Designing a minibinder against a NUDIX domain protein

The target was a NUDIX domain-containing protein from Pseudomonadota.

Target sequence: MSPVPVPSFHESYLGRLRGVVGDRLLLMPGSRIVIEGEGGRVLLQRRSDFGVWGIPGGVPEEGEGIVDAIVRETREETGLTVLDPRPFGYACHPDFETIRYPNGHVCQYFSLMFCATSFEGALGGSDGESLELAWFAPESLPSMLPNMRRSVEAYVRFKTTGAFQMI

Starting binder, a 72-residue miniprotein: MREFTEDEKKALEIVKRLKAGEQPSDEELIEAGYLISKNPIKRGWAIQMAYVFAAKGLSAEEGLEKLIEYAR

Here is the predicted structure of the unmutated complex.
Amino acid sequence: MSPVPVPSFHESYLGRLRGVVGDRLLLMPGSRIVIEGEGGRVLLQRRSDFGVWGIPGGVPEEGEGIVDAIVRETREETGLTVLDPRPFGYACHPDFETIRYPNGHVCQYFSLMFCATSFEGALGGSDGESLELAWFAPESLPSMLPNMRRSVEAYVRFKTTGAFQMI
Amino acid sequence: MREFTEDEKKALEIVKRLKAGEQPSDEELIEAGYLISKNPIKRGWAIQMAYVFAAKGLSAEEGLEKLIEYAR
Repeated sequence: MSPVPVPSFHESYLGRLRGVVGDRLLLMPGSRIVIEGEGGRVLLQRRSDFGVWGIPGGVPEEGEGIVDAIVRETREETGLTVLDPRPFGYACHPDFETIRYPNGHVCQYFSLMFCATSFEGALGGSDGESLELAWFAPESLPSMLPNMRRSVEAYVRFKTTGAFQMI
Repeated sequence: MREFTEDEKKALEIVKRLKAGEQPSDEELIEAGYLISKNPIKRGWAIQMAYVFAAKGLSAEEGLEKLIEYAR
């Protein structure tokens, strides 16, 4: 059976947890993915209200395995179904993985980084029209959030060395 | 505009580079975070918020002021 659609933020695991703990710092699991297409280009996304680029990812829901989570998040955000997600590293440096949201909430993330070179579907995403999606050469990345830039750079090192990346 | 301390002026230069489209090194970003706060949690998110404030169109000085205020 296909995964159940993720509910609204208020009904999500993180949203419900915030309803209990308020603005306390949360240590959160996460995942993100570098999707490589033709010519070695990588898929980036940008919310229209941010102006900086990132890669797909998110927080797993209760009962959801991390691989299922990244496949779901990718489909929701990009319209693509990745077929061969492979873990290549772990992003956990607190100076780059601590996020303060506009409402003052703070999460410190511990994110498994995936890559994929095999996928189906067409770009468009179900997150609505606020996401821009485009392919970029990793040698010519646009302005990116630092945690996301570090993830793409780590993917390049993984391809070159085969070594699991701790960032 | 108030007078920034010497440490704040150093952090301001990093924010100005971000607004100009430059990508500071990871080491420069970490150091700028240290100039804003000794609290490791506040330092960590300050680096990310500098990019967000720049992208939202705040001046470098306005962005730095918000970072300092949030880091207190």

The structures and outcomes here all came from a prediction model rather than from measurement, and real binding may differ.

We began with K56M, in a binder loop where the lysine only grazed the target's F50. Checked in silico, it looked like a downgrade, so the starting design remained the parent, our best design so far. The methionine found no steady contact. So little was lost that the contacts hardly explained the drop, though a charged side chain may simply have suited this loop better.

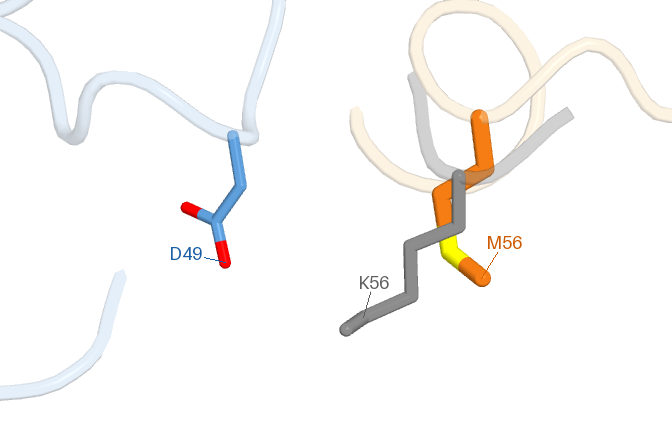
K56M near the target's D49, with the old side chain in gray, the new one in orange and target residues in blue. In every panel, a dashed line is a polar contact in that particular model; the text counts only contacts that most of the models share.

The next variant paired A55M with K56E. A55, in the binder's third helix, brushed the target's F50, G51 and V52, while K56 brushed F50. As a result of the pair, predicted affinity was lost, and the parent stayed. M55 packed on the target's V52 and the binder's L29 reached P146, but E56 held nothing. Perhaps glutamate was unwelcome near the target's acidic D49, although the two mutations could not be separated.

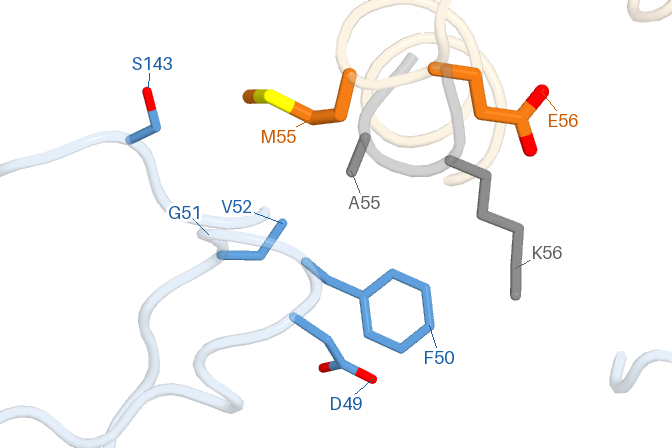
A55M and K56E beside the target's D49, F50, G51, V52 and S143.

Then came D26H with Q48R. D26, in the second helix, packed on the target's F96 and R150 and formed salt bridges with R149 and R150, close to the like-charged E153. Q48, in the third, hydrogen-bonded to the backbone of F96 and packed on I99 and P146. Predicted affinity was severely compromised, and we kept the parent. The model could not place this variant reliably. Removing an acid and adding a base plausibly clashed with a surface bearing arginines.

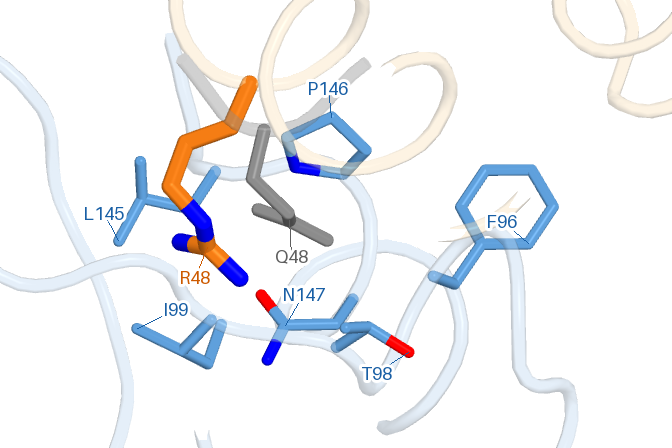
Q48R with the target's F96, T98, I99, L145, P146 and N147.

W45F changed a third-helix tryptophan that lay on the target's strand residues T98, R100 and V106. In silico this looked like an upgrade, and it became the parent. Phenylalanine packed on the same residues. The extra bulk of tryptophan was apparently unnecessary, and a smaller ring may have settled more easily against the strands.

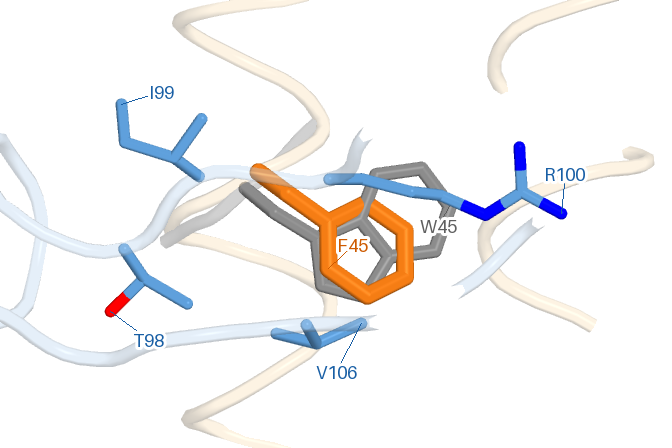
W45F against the target's T98, I99, R100 and V106.

P40N, R43K and I47L came together in the third helix. In this parent, P40 and R43 lightly touched the target's D95, and I47 packed on D95 and F96. With these mutations, a great deal of predicted affinity was lost, and none was kept. There was no dependable pose to inspect. Two of the swaps were conservative, which hinted that exact shape mattered near D95 and F96, but losing the proline could equally have disturbed the helix.

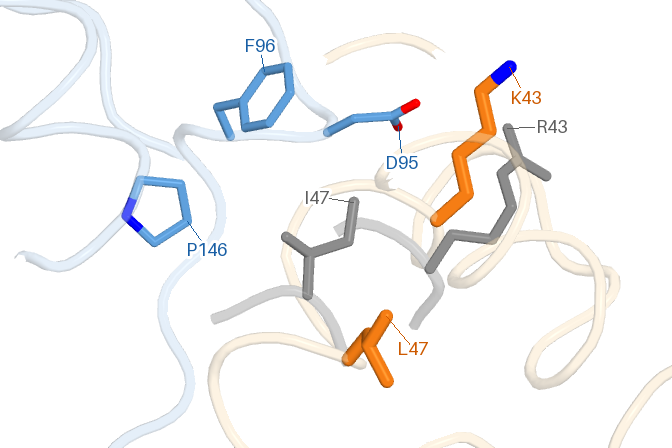
I47L and R43K, laid onto the parent's pose, with the target's D95, F96 and P146.

We moved to Y51K with Y70M. The binder's Y51 packed on the target's P146, and Y70, in the fourth helix, packed on R100. Computed affinity was heavily compromised, leaving the parent in place. The model gave no trustworthy arrangement for the complex. Both rings had given way to flexible chains, and lysine seemed a poor partner for a nonpolar proline, though either mutation might have been responsible.

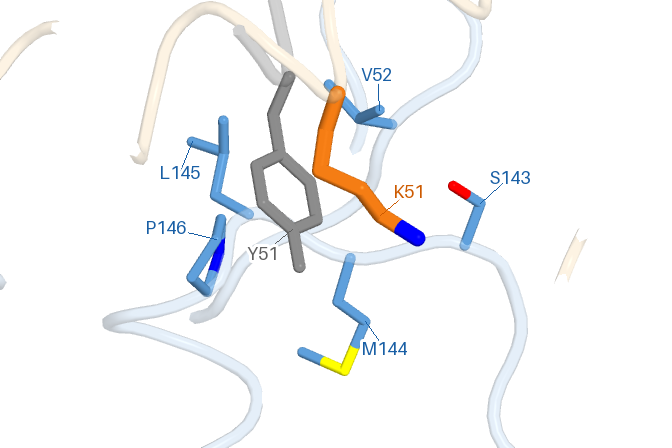
Y51K beside the target's V52, S143, M144, L145 and P146.

The next variant combined I41V, F45T and Y51P, all in the third helix. The old residues packed, respectively, on the target's L25, on T98, R100 and V106, and on P146. The computational check showed an upgrade, and all three were carried forward.

V41 still met L25, T45 kept T98 and R100, and P51 still met P146. The binder's Q48 gave up a hydrogen bond to the R100 backbone, but now packed on N147 and hydrogen-bonded to its side chain and backbone. The binder's V52 left the target's F50. Smaller side chains may have let the helix reseat in a way that served Q48, although no single mutation could take the credit.

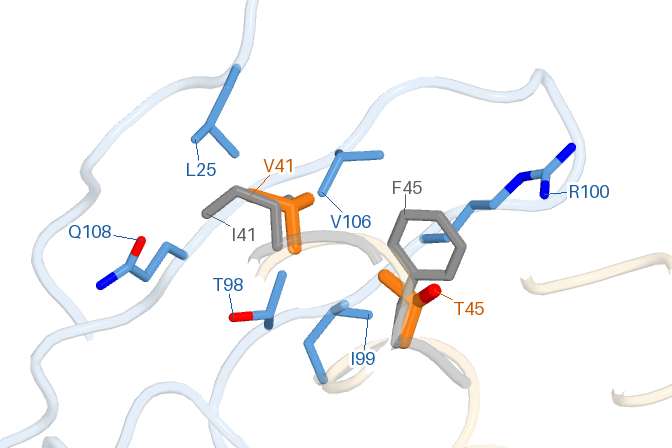
F45T and I41V with the target's L25, T98, I99, R100, V106 and Q108.

Y34A and G63A followed. Y34, in the second helix, just reached the target's D95, and G63, in the fourth, had no steady contact. As a result of the pair, predicted affinity was gained, and this became the parent. Neither alanine held the target, and the backbone of the binder's Y70 lost a hydrogen bond to R100, so the contacts offered no explanation. Alanine favors helices, particularly compared with glycine, and may have steadied the binder itself.

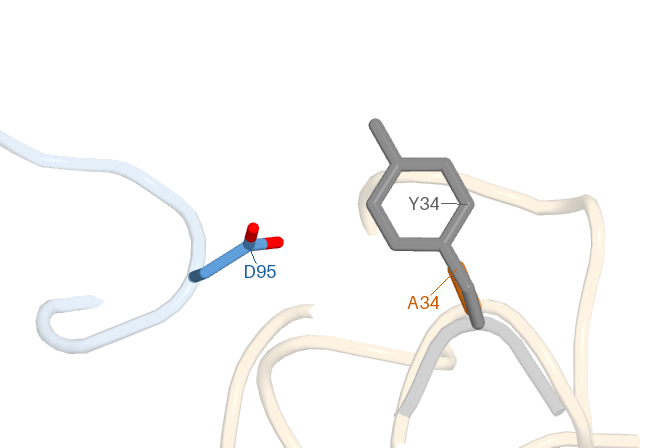
Y34A near the target's D95.

Next were R43N, P51F and Y70W. R43 now formed a salt bridge with the target's D95, while P51 packed on P146 and Y70 on R100. Expected affinity was badly compromised, and the parent stood. N43 scarcely reached D95, F51 packed on the target's V52 and P146, and W70 made a backbone hydrogen bond to R100. The binder's L29 and V52 gained packing, but Q48 lost its hydrogen bonds to N147. The added packing probably could not repay those bonds and the salt bridge.

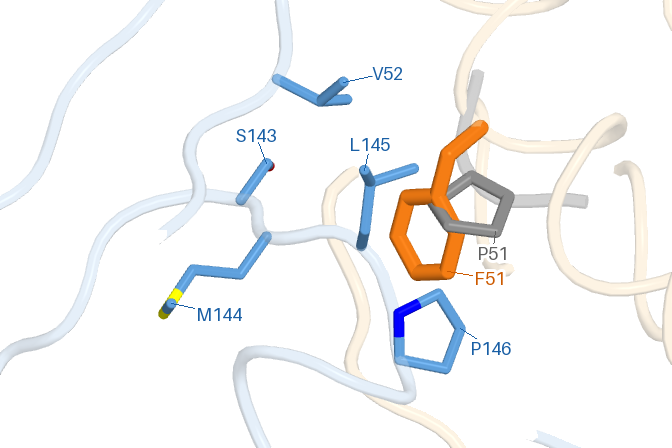
P51F with the target's V52, S143, M144, L145 and P146.

D26L with T45H replaced the aspartate that bridged the target's R149 and R150, and the threonine resting on T98 and R100. In silico it looked like a large downgrade, and we discarded it. L26 packed on F96, P146, R149 and R150 without any salt bridge, and H45 kept only R100. Nearby binder residues shifted: L29 moved from F96 to P146, and Q23 left R149 for the backbone of L141, while the P24 backbone bonded to R149. Nonpolar contact seemed a poor substitute for charge pairing, though H45 may also have contributed.

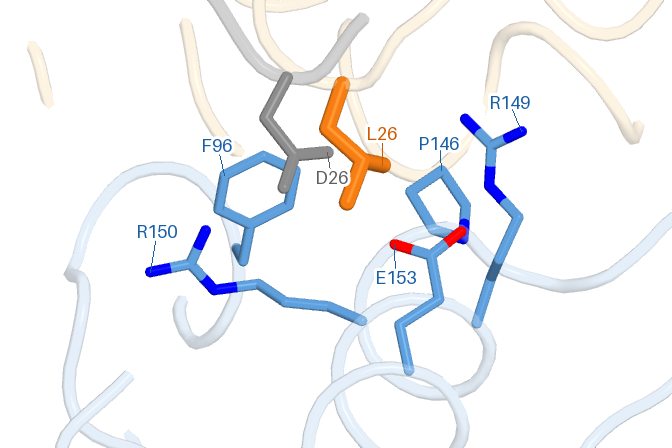
D26L among the target's F96, P146, R149, R150 and E153.

D26N then changed that same bridging aspartate on its own. With this mutation, predicted affinity was lost, so D26 stayed. Asparagine still packed on the target's F96 and R150, but the salt bridges disappeared, as did the packing of the binder's I30 on D95. Since the two side chains have nearly the same shape, this was good evidence that the negative charge mattered, even with the target's E153 close by.

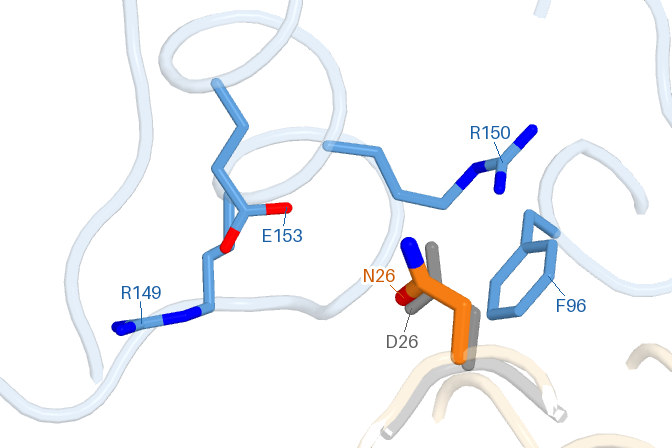
D26N among the target's F96, R149, R150 and E153.

Another variant combined D26E, A55H and Y70Q. D26 bridged the target's R149 and R150, A55 skimmed F50, G51 and V52, and Y70 lay on R100. Modelled affinity was compromised, and the parent was unchanged. E26 bridged only R150. H55 packed on the target's V52 and hydrogen-bonded to S143, Q70 still met R100, and the binder's Q48 added packing on F96 and P146. Glutamate may have been too long to engage both arginines, but the other mutations clouded that reading.

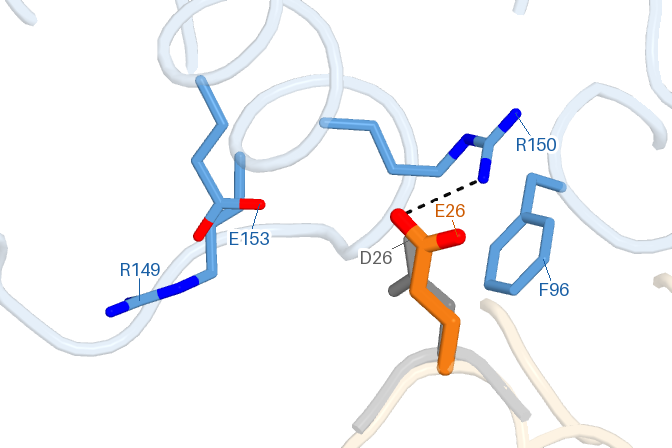
D26E among the target's F96, R149, R150 and E153.

We then had T45W, P51F and K56P. T45 packed on the target's T98 and R100, P51 on P146, and K56 now grazed D49. Checked computationally, this was a major downgrade and was not carried forward. W45 added V106, F51 stayed on P146, and P56 made no lasting contact. The binder's Q48 lost its hydrogen bond to the N147 side chain. The large rings may have displaced the helix, and proline may have constrained the loop.

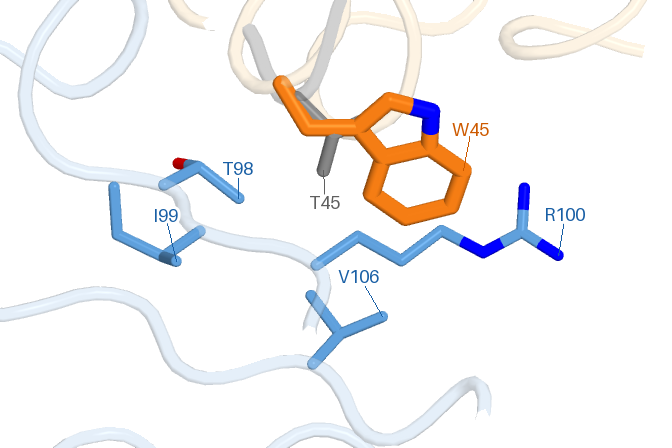
T45W against the target's T98, I99, R100 and V106.

L29M and I30T altered the second helix, where both old residues packed on the target's F96 and I30 also covered D95. As a result, computed affinity was lost, and we retained the parent. M29 still met F96, but T30 made only glancing contact with D95 and F96, and the binder's D26 lost its salt bridge to R149. A smaller, polar residue probably covered the phenyl ring less well, though methionine could have shared the blame.

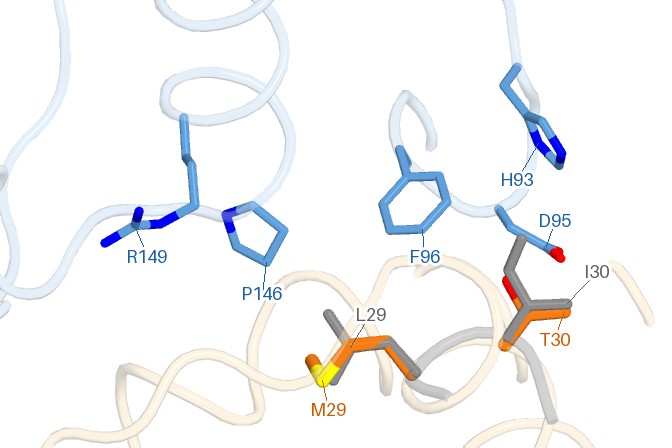
I30T and L29M with the target's H93, D95, F96, P146 and R149.

V52A trimmed a valine in the binder's third helix that only brushed the target's own V52 and L145. Predicted affinity was essentially unaltered, and the parent kept its valine. Alanine lightly touched the target's F50 and V52. Trading one faint contact for another suggested that this position carried little of the interface.

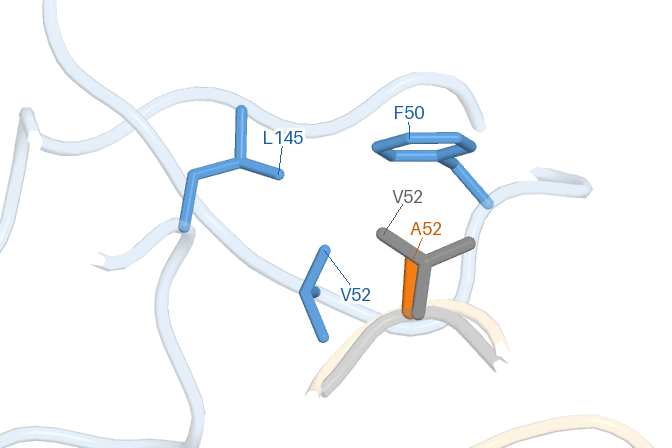
The binder's V52A near the target's F50, V52 and L145.

T45W and P51F also appeared without K56P, replacing the threonine on the target's T98 and R100 and the proline on P146. In silico the pair looked like a downgrade, and the parent held. W45 reached V106, F51 added M144, and the binder's V52 packed on F50, yet Q48 lost both hydrogen bonds to N147. Every variant with F51 had weakened that link, suggesting that bulk there pulled Q48 out of position. The drop was milder than with K56P included, which implied a separate cost for that proline.

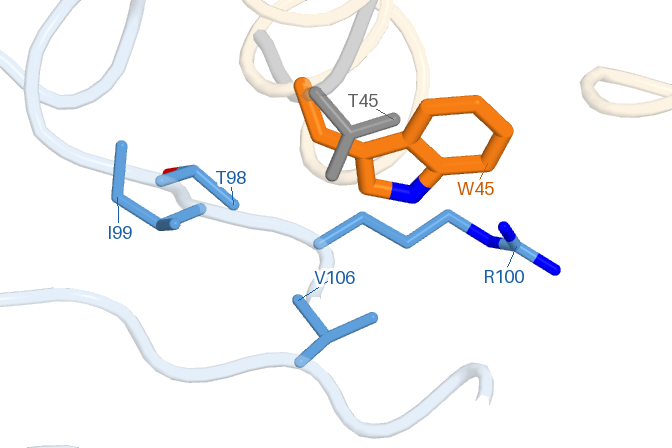
T45W with the target's T98, I99, R100 and V106.

The best design overall was therefore the one that emerged from Y34A and G63A. Relative to the start it carried Y34A, I41V, W45T, Y51P and G63A, and it was predicted to bind far better, with a confidently modelled interface.

Final sequence: MREFTEDEKKALEIVKRLKAGEQPSDEELIEAGALISKNPVKRGTAIQMAPVFAAKGLSAEEALEKLIEYAR

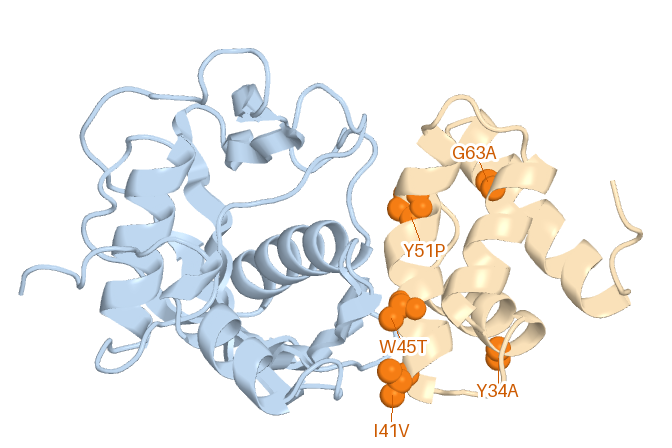
The whole final complex, with the target in pale blue, the binder in pale orange and the side chains that differ from the start as orange spheres.

So what did this target want? The predictions favored aspartate at binder position 26, pairing with the target's R149 and R150, with Q23 also engaging R149. They favored nonpolar L29, I30 and I47 around the target's F96, arginine at 43 opposite D95, and glutamine at 48 hydrogen-bonding to N147. Compact residues did well along the third helix, with V41 on the target's L25, T45 on T98 and R100, and P51 on P146. Tyrosine at 70 remained the partner for R100, and alanines at 34 and 63 helped as a pair. Many of these preferences rested on combined mutations and were correspondingly tentative.

The predictions argued against neutralizing D26, returning large rings to 45 and 51, making position 30 small and polar, or replacing K56, despite its faint contacts. Extra packing repeatedly failed to make up for a lost salt bridge or hydrogen bond, so the favored binder kept those polar links and used modest side chains around them.